Biochemist: The target is a bacterial OmpA-like peptidoglycan-associated protein, possibly just one domain of it: MEAAQARTTQPLTRIEVNGHTDTSGPARYNQGLSERRAAAVAAELVRLGVPRHEIVTRGLGQTQPMVPTPDNTREPQNRRVEIVLR

The starting design is a nanobody: QVQLVESGGGLVQAGGSLRLSCAASGRTFSLNAMGWFRQAPGKERESVAAIILAIDLTHYADSVKGRFTISRDNSKNTVYLQMNSLKPEDTAVYYCAARKFPGIGSASEVDYWGQGTQVTVSS

A model of the two together, with the target as the first chain:
């Protein structure tokens, strides 16, 4: 049993795939990188059986850190992709 | 940063069952997927089963579908592989695997490996 089964017994839920970076490197580059990472993860979820219309992707670049840092700072905890059921 | 510790391997007769466990410790909040690979002598390590932790989405190799079940303990970052109806061709070293991004189809994409546990299925 998996999350897909739970979704069919409730109001339509959306799986959010949110890409993030740390503040190291240019912000425009990080925006693109976060978008590409989210898209790659979403594609993998589709390959594993998640309907494409249930997935929303967002690239958030460096704008929503898990751990606040100064600009131009490497932080592994901020380099992440979040998968959230909504 | 993440340590994976497997247990539950051993010798079993064909048709029998084993349950493997993998406990993850360390900075486990960063993990998005965990799973199992296996490697028989002279062969490449191959994916067996995987689970996407946030949504409990599971995936299985065709050779084990219907016989193996991956699951997890909500409170401990522990995943299990229940192996039923075991066959001699299931004999291999089984490795726990984890990664920061979903998609545990390829060994080259794994971020953390366990030490491996031997499963031997006699006929």
């Amino acid at each position: 049993m998996e999350a897909a089964q739970a979704r069919t017994t409730q109001p339509l839920t959306r799986i959010e795939v949110n890409g993030h970076t740390d503040t190291s490197g240019p912000a425009r580059y990080n925006q693109g990188l976060s978008e590409r990472r989210a898209a790659a993860v979403a594609a993998e979820l589709v390959r594993l059986g998640v309907p494409r219309h249930e997935i929303v992707t967002r690239g958030l670049g460096q704008t929503q850190p898990m751990v606040p840092t100064p600009d131009n700072t490497r932080e592994p905890q901020n380099r992440r992709v979040e998968i959230v059921l909504r | 940063q993440v340590q994976l510790v497997e247990s539950g391997g051993g010798l079993v007769q064909a048709g029998g069952s084993l349950r493997l466990s993998c406990a993850a410790s360390g900075r486990t909040f960063s993990l998005n997927a965990m799973g199992w690979f296996r490697q028989a002598p002279g062969k490449e390590r191959e994916s067996v089963a995987a689970i996407i932790l946030a949504i409990d989405l599971t995936h299985y190799a065709d050779s084990v579908k219907g016989r193996f079940t991956i699951s997890r303990d909500n409170s401990k970052n522990t995943v299990y592989l229940q192996m039923n109806s075991l066959k001699p061709e299931d004999t291999a070293v089984y490795y726990c695997a984890a990664r920061k991004f979903p998609g545990i189809g390829s060994a080259s994409e794994v971020d953390y490996w366990g030490q491996g546990t031997q499963v031997t299925v006699s006929s």

How does it sit on the target?

Structural biologist: The prediction cannot place it with confidence. All structures and outcomes here are computed, not measured. Numbering runs sequentially along each chain, with no antibody scheme. Swaps are always in the binder, and each candidate is built on the running best and compared with it.

Biochemist: Are F29S, N32E and D56G together deleterious to binding?

Structural biologist: No, they are predicted to be advantageous, and this becomes the running best. A defined pose appears, with S29 in CDR1 against the target's M66 and E32 against its I83. G56 in CDR2 makes no lasting contact. No single swap can take the credit.

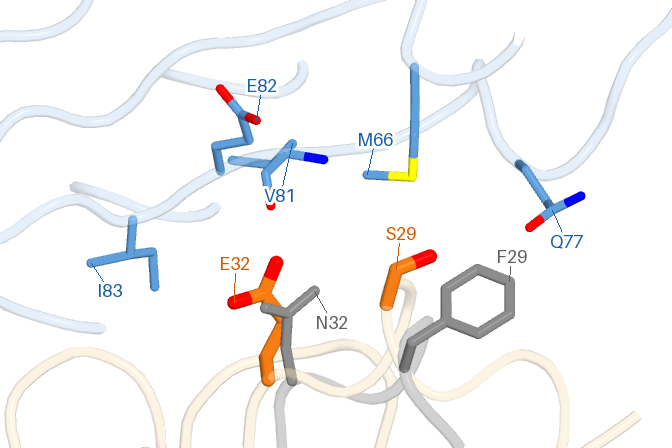
N32E and F29S near target M66, V81 and I83, with old side chains gray, new ones orange and target residues blue. The close-ups each come from a single predicted structure, whose polar contacts are dashed; the text goes by what most predictions agree on, which may be fewer bonds.

Biochemist: Tell me what G105R, in CDR3, does to affinity.

Structural biologist: It lowers predicted affinity, and the pose becomes uncertain. G105 has no stable target contact to lose, so the contacts don't explain this.

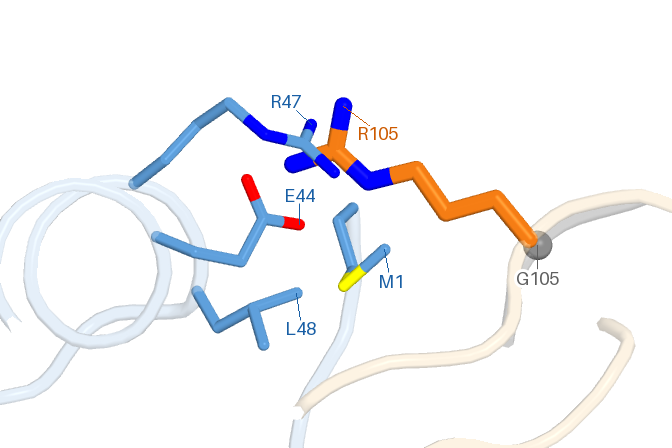
G105R laid onto the earlier pose, near target E44, R47 and L48.

Biochemist: How do R27L, I55V, F101T and P102A alter the way the binder recognises the target?

Structural biologist: Modelled recognition worsens greatly, leaving no reliable pose. In the running best, R27 meets target Q77 and I55 meets I15. In CDR3, F101 covers target A40, V41 and E44, while P102 rests on V41, E44, L45 and I83. All four side chains shrink, possibly weakening the packing, but their effects can't be separated.

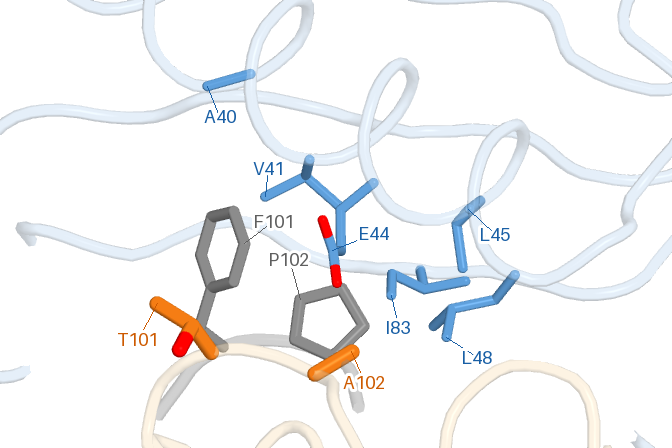
P102A and F101T laid onto the earlier pose, near target V41, E44 and L45.

Biochemist: Does I55L weaken binding?

Structural biologist: Yes, it is predicted to. I55 in CDR2 lies against the target's strand residue I15, and with leucine the binder has no settled placement. Both are equally large and hydrophobic, so branching may matter in this setting.

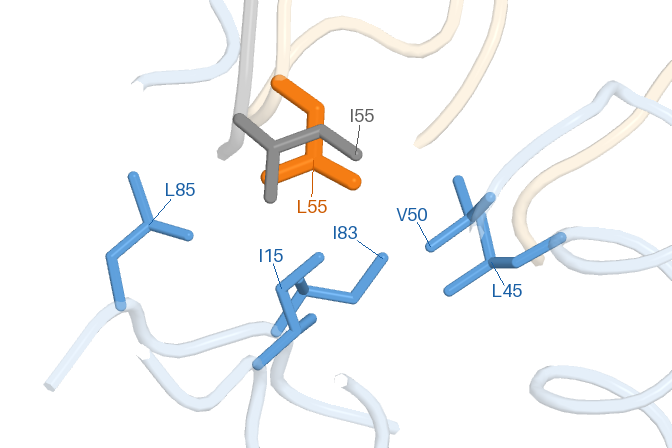
I55L near target I15, I83 and L85.

Biochemist: Is G103I deleterious?

Structural biologist: Yes, deleterious in the prediction, with the pose now in doubt. G103 in CDR3 only grazes target L48. Perhaps the loop, as presently arranged, cannot accommodate a branched side chain there.

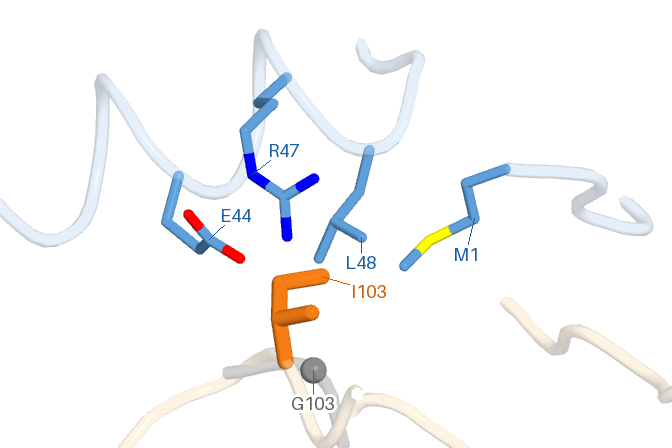
G103I laid onto the earlier pose, near target E44, R47 and L48.

Biochemist: Tell me what K100R, F101G and G103I do to affinity.

Structural biologist: They lower computed affinity and leave the placement unresolved. K100 has no regular target contact, but F101G removes the ring covering target A40, V41 and E44, and G103I is already unfavorable alone. The part played by K100R is unknown.

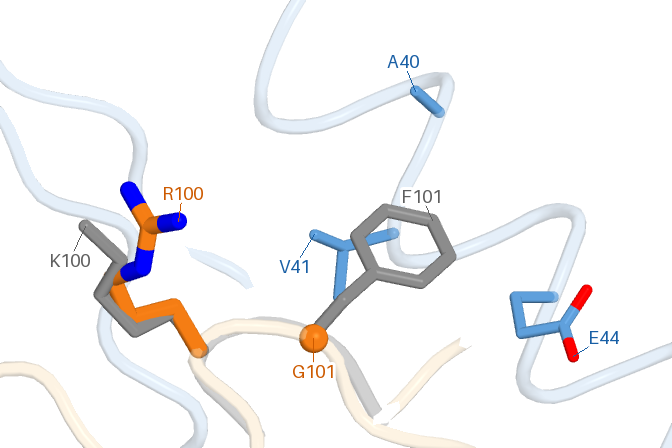
F101G and K100R laid onto the earlier pose, near target A40, V41 and E44.

Biochemist: How does F101G alone alter recognition?

Structural biologist: Predicted recognition worsens sharply, and no dependable pose remains. Glycine cannot replace the ring's packing on the target helix around V41. I infer that this version of the interface relies on that packing.

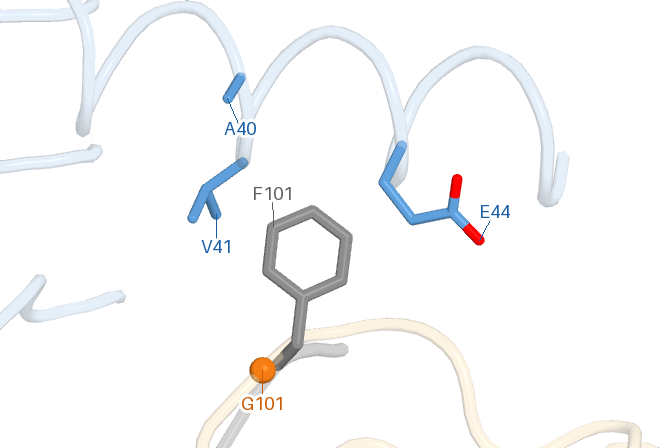
F101G laid onto the earlier pose, near target A40, V41 and E44.

Biochemist: Does G103P weaken binding?

Structural biologist: Yes, greatly, according to the model, which can no longer place the binder. The faint contact with target L48 seems too little to explain that. Proline restricts the backbone and lacks an amide hydrogen, either of which could disturb the loop.

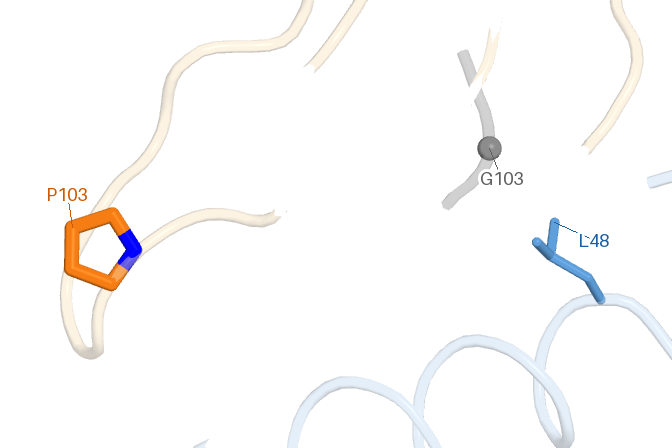
G103P laid onto the earlier pose, near target L48.

Biochemist: Is P102G deleterious?

Structural biologist: Yes, it is predicted to be severely so. The proline ring nestles against target V41, E44, L45 and I83, and with glycine the pose is unclear. Losing packing while gaining flexibility is probably costly for this loop arrangement.

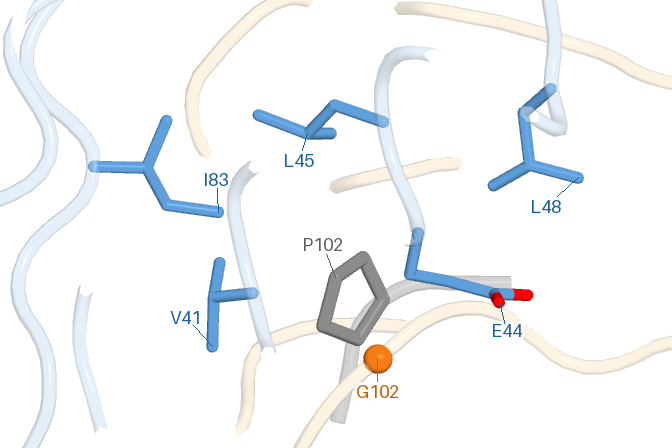
P102G laid onto the earlier pose, near target V41, E44, L45 and I83.

Biochemist: Tell me what A54P, G56R, L57F and F101M do to affinity.

Structural biologist: They lower expected affinity a long way, with no convincing pose. A54 normally touches target I83, L57 touches L48, and G56 has no consistent partner. CDR2 becomes stiffer and bulkier just as CDR3 loses the F101 ring, and any of that could be responsible.

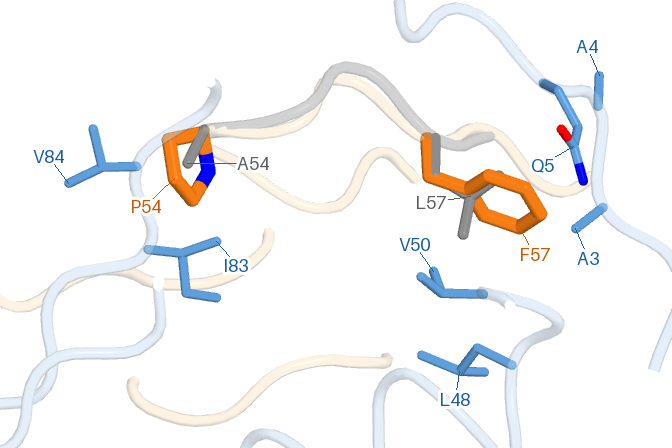
L57F and A54P laid onto the earlier pose, near target L48, V50 and I83.

Biochemist: How do E32N, I55L, K100R and F101G alter recognition?

Structural biologist: Modelled recognition improves, giving a new running best. N32, the starting residue restored, keeps the contact with target I83 and adds a hydrogen bond to the V81 backbone. L55 reaches target I83 and L85 as well as I15. R100 brushes V81, while G101 gives up the ring's contacts. Elsewhere, R27 hydrogen-bonds to target Q77, and target E44 gains a salt bridge from R99 and a hydrogen bond from the G103 backbone.

I55L and F101G each hurt alone, so their effects seem to depend on the other residues. Which swap makes the difference is not isolated.

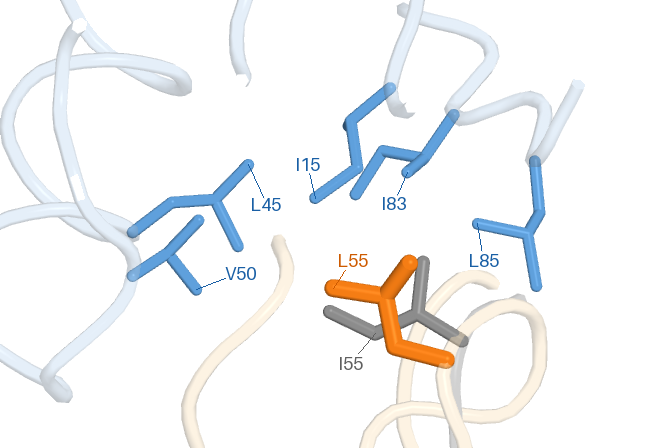
I55L near target I15, L45, I83 and L85.

Biochemist: Does P102S weaken binding?

Structural biologist: No, it strengthens predicted binding and is carried forward. Serine trades proline's packing for light touches on target R37, A40, V41 and V81, and the pose shifts. S30 replaces S29 against target M66, and I52 and L55 meet L45. The hydrogen bonds from R27 and G103 disappear.

R100 now hydrogen-bonds to the backbone of target P76 and R79, and pairs backbone to backbone with V81. With F101 already gone, releasing the proline may let CDR3 settle along that strand.

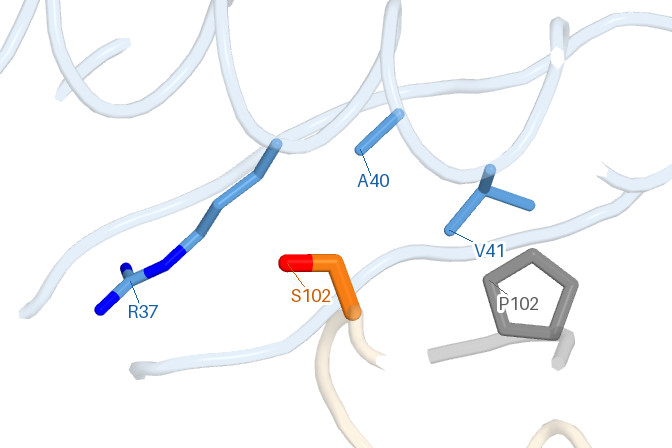
P102S, with the old binder laid onto the new pose, near target R37, A40 and V41.

Biochemist: Are R27D, N32D, R100P and G101L deleterious?

Structural biologist: Yes, strongly deleterious in the prediction, and the binder loses its defined position. R27 lies on target Q77, N32 bonds to the V81 backbone, and G101 skims V41 and R79 to V81. Aspartate lacks asparagine's side-chain hydrogen donor, proline cannot reproduce R100's hydrogen bonding, and leucine may crowd the loop. Each is a plausible cause.

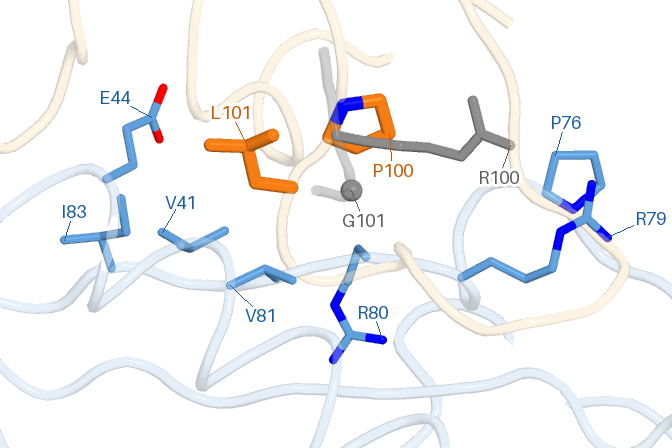
R100P and G101L laid onto the earlier pose, near target P76, R79, R80 and V81.

Biochemist: Tell me what R99A does to affinity.

Structural biologist: It lowers computed affinity steeply, and the pose becomes unreliable. Alanine cannot form the salt bridge that R99 makes with target E44. That may matter in this pose, though the arginine could also support CDR3's shape.

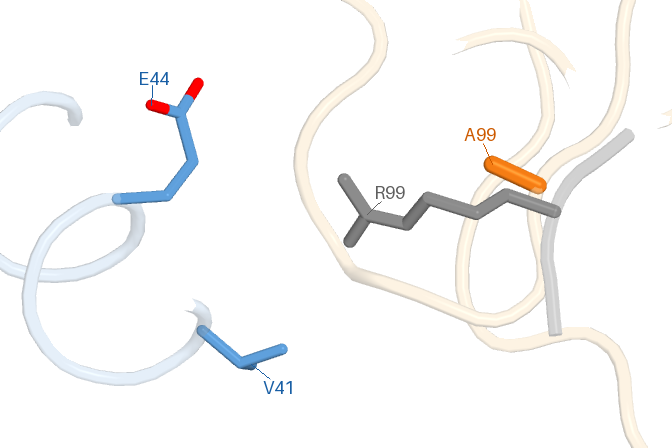
R99A near target V41 and E44.

Biochemist: How does L57Y alter recognition?

Structural biologist: Predicted recognition becomes far worse, with no clear placement. L57 makes a leucine-to-leucine contact with target L48. A larger, flat ring may fit poorly there, which would also agree with the earlier candidate containing L57F.

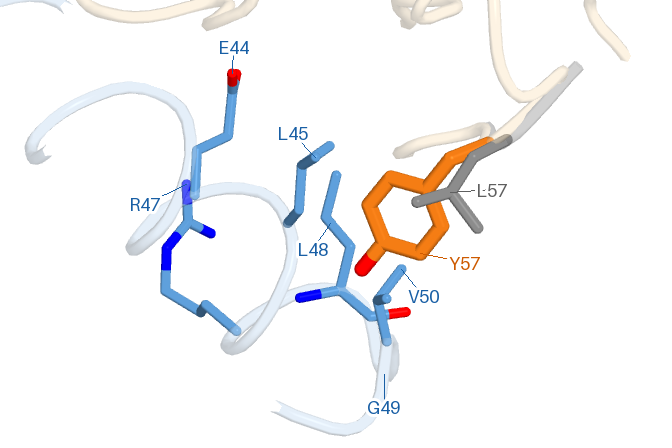
L57Y laid onto the earlier pose, near target R47, L48 and V50.

Biochemist: Does S102H weaken binding?

Structural biologist: Yes, the modelled loss is large, and the pose is no longer credible. S102 sits lightly against target R37, A40, V41 and V81. I suspect that space is too tight for histidine's ring.

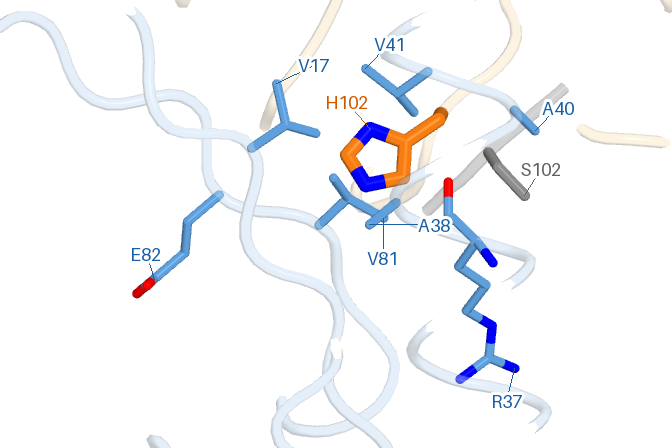
S102H laid onto the earlier pose, near target R37, A40, V41 and V81.

Biochemist: Is G103I deleterious in the current running best?

Structural biologist: No, here it is predicted to be advantageous, and it is kept. G103 merely grazes target E44, whereas I103 packs against V41, E44 and L45 and makes a backbone hydrogen bond to E44. I104 also reaches target L48. That apparently outweighs losing the I52 and L55 contacts with L45 and the R99 salt bridge, so the bridge itself seems dispensable here. The same swap hurt earlier, and the intervening changes have probably made room for it.

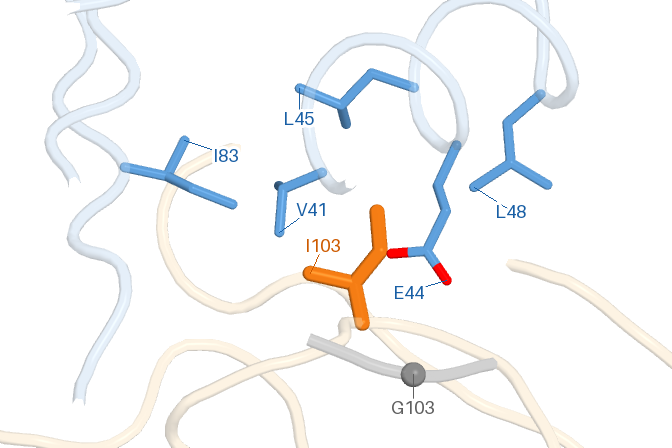
G103I, with the old binder laid onto the new pose, near target V41, E44 and L45.

Biochemist: Which design is best overall?

Structural biologist: That last candidate, which is predicted to be far better than the start and has a confident interface. It carries F29S, I55L, D56G, K100R, F101G, P102S and G103I: QVQLVESGGGLVQAGGSLRLSCAASGRTSSLNAMGWFRQAPGKERESVAAIILALGLTHYADSVKGRFTISRDNSKNTVYLQMNSLKPEDTAVYYCAARRGSIIGSASEVDYWGQGTQVTVSS

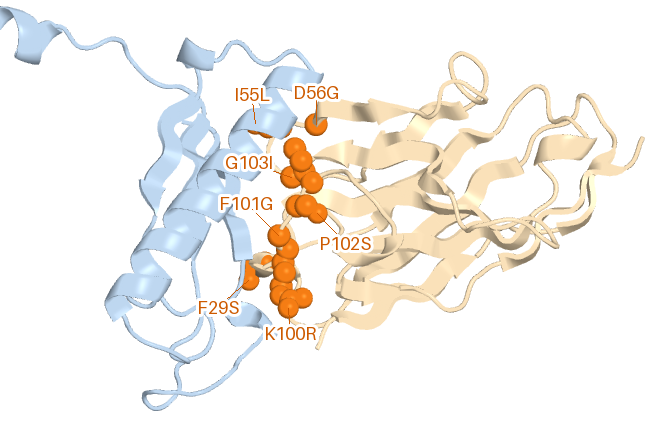
The final complex, with target pale blue, binder pale orange and side chains that differ from the start as orange spheres.

Biochemist: So what does this target want from a binder?

Structural biologist: The predictions favor hydrophobic cover of its helix and neighboring strands, with hydrogen bonds to exposed backbone. Aliphatic I103, I104 and L57, joined by H59, cover the helix at target V41, E44, L45 and L48. Small A54 and hydrophobic L55 lie on target I83, with L55 extending to I15 and L85.

For hydrogen bonding, they favor N32 at target V81, and R100 at the backbone of P76, R79 and V81, despite R79's like charge nearby. At the rim, the binder's Q1, R27 and S30 meet target Q77, V67 and M66.

They also favor keeping R99, with small residues at binder positions 101 and 102. Avoid aromatics at 57, histidine at 102 and, on evidence from the earlier pose, proline at 103 or arginine at 105. Judge CDR3 swaps in context, because the side chain preferred at one position changes with the rest of the design.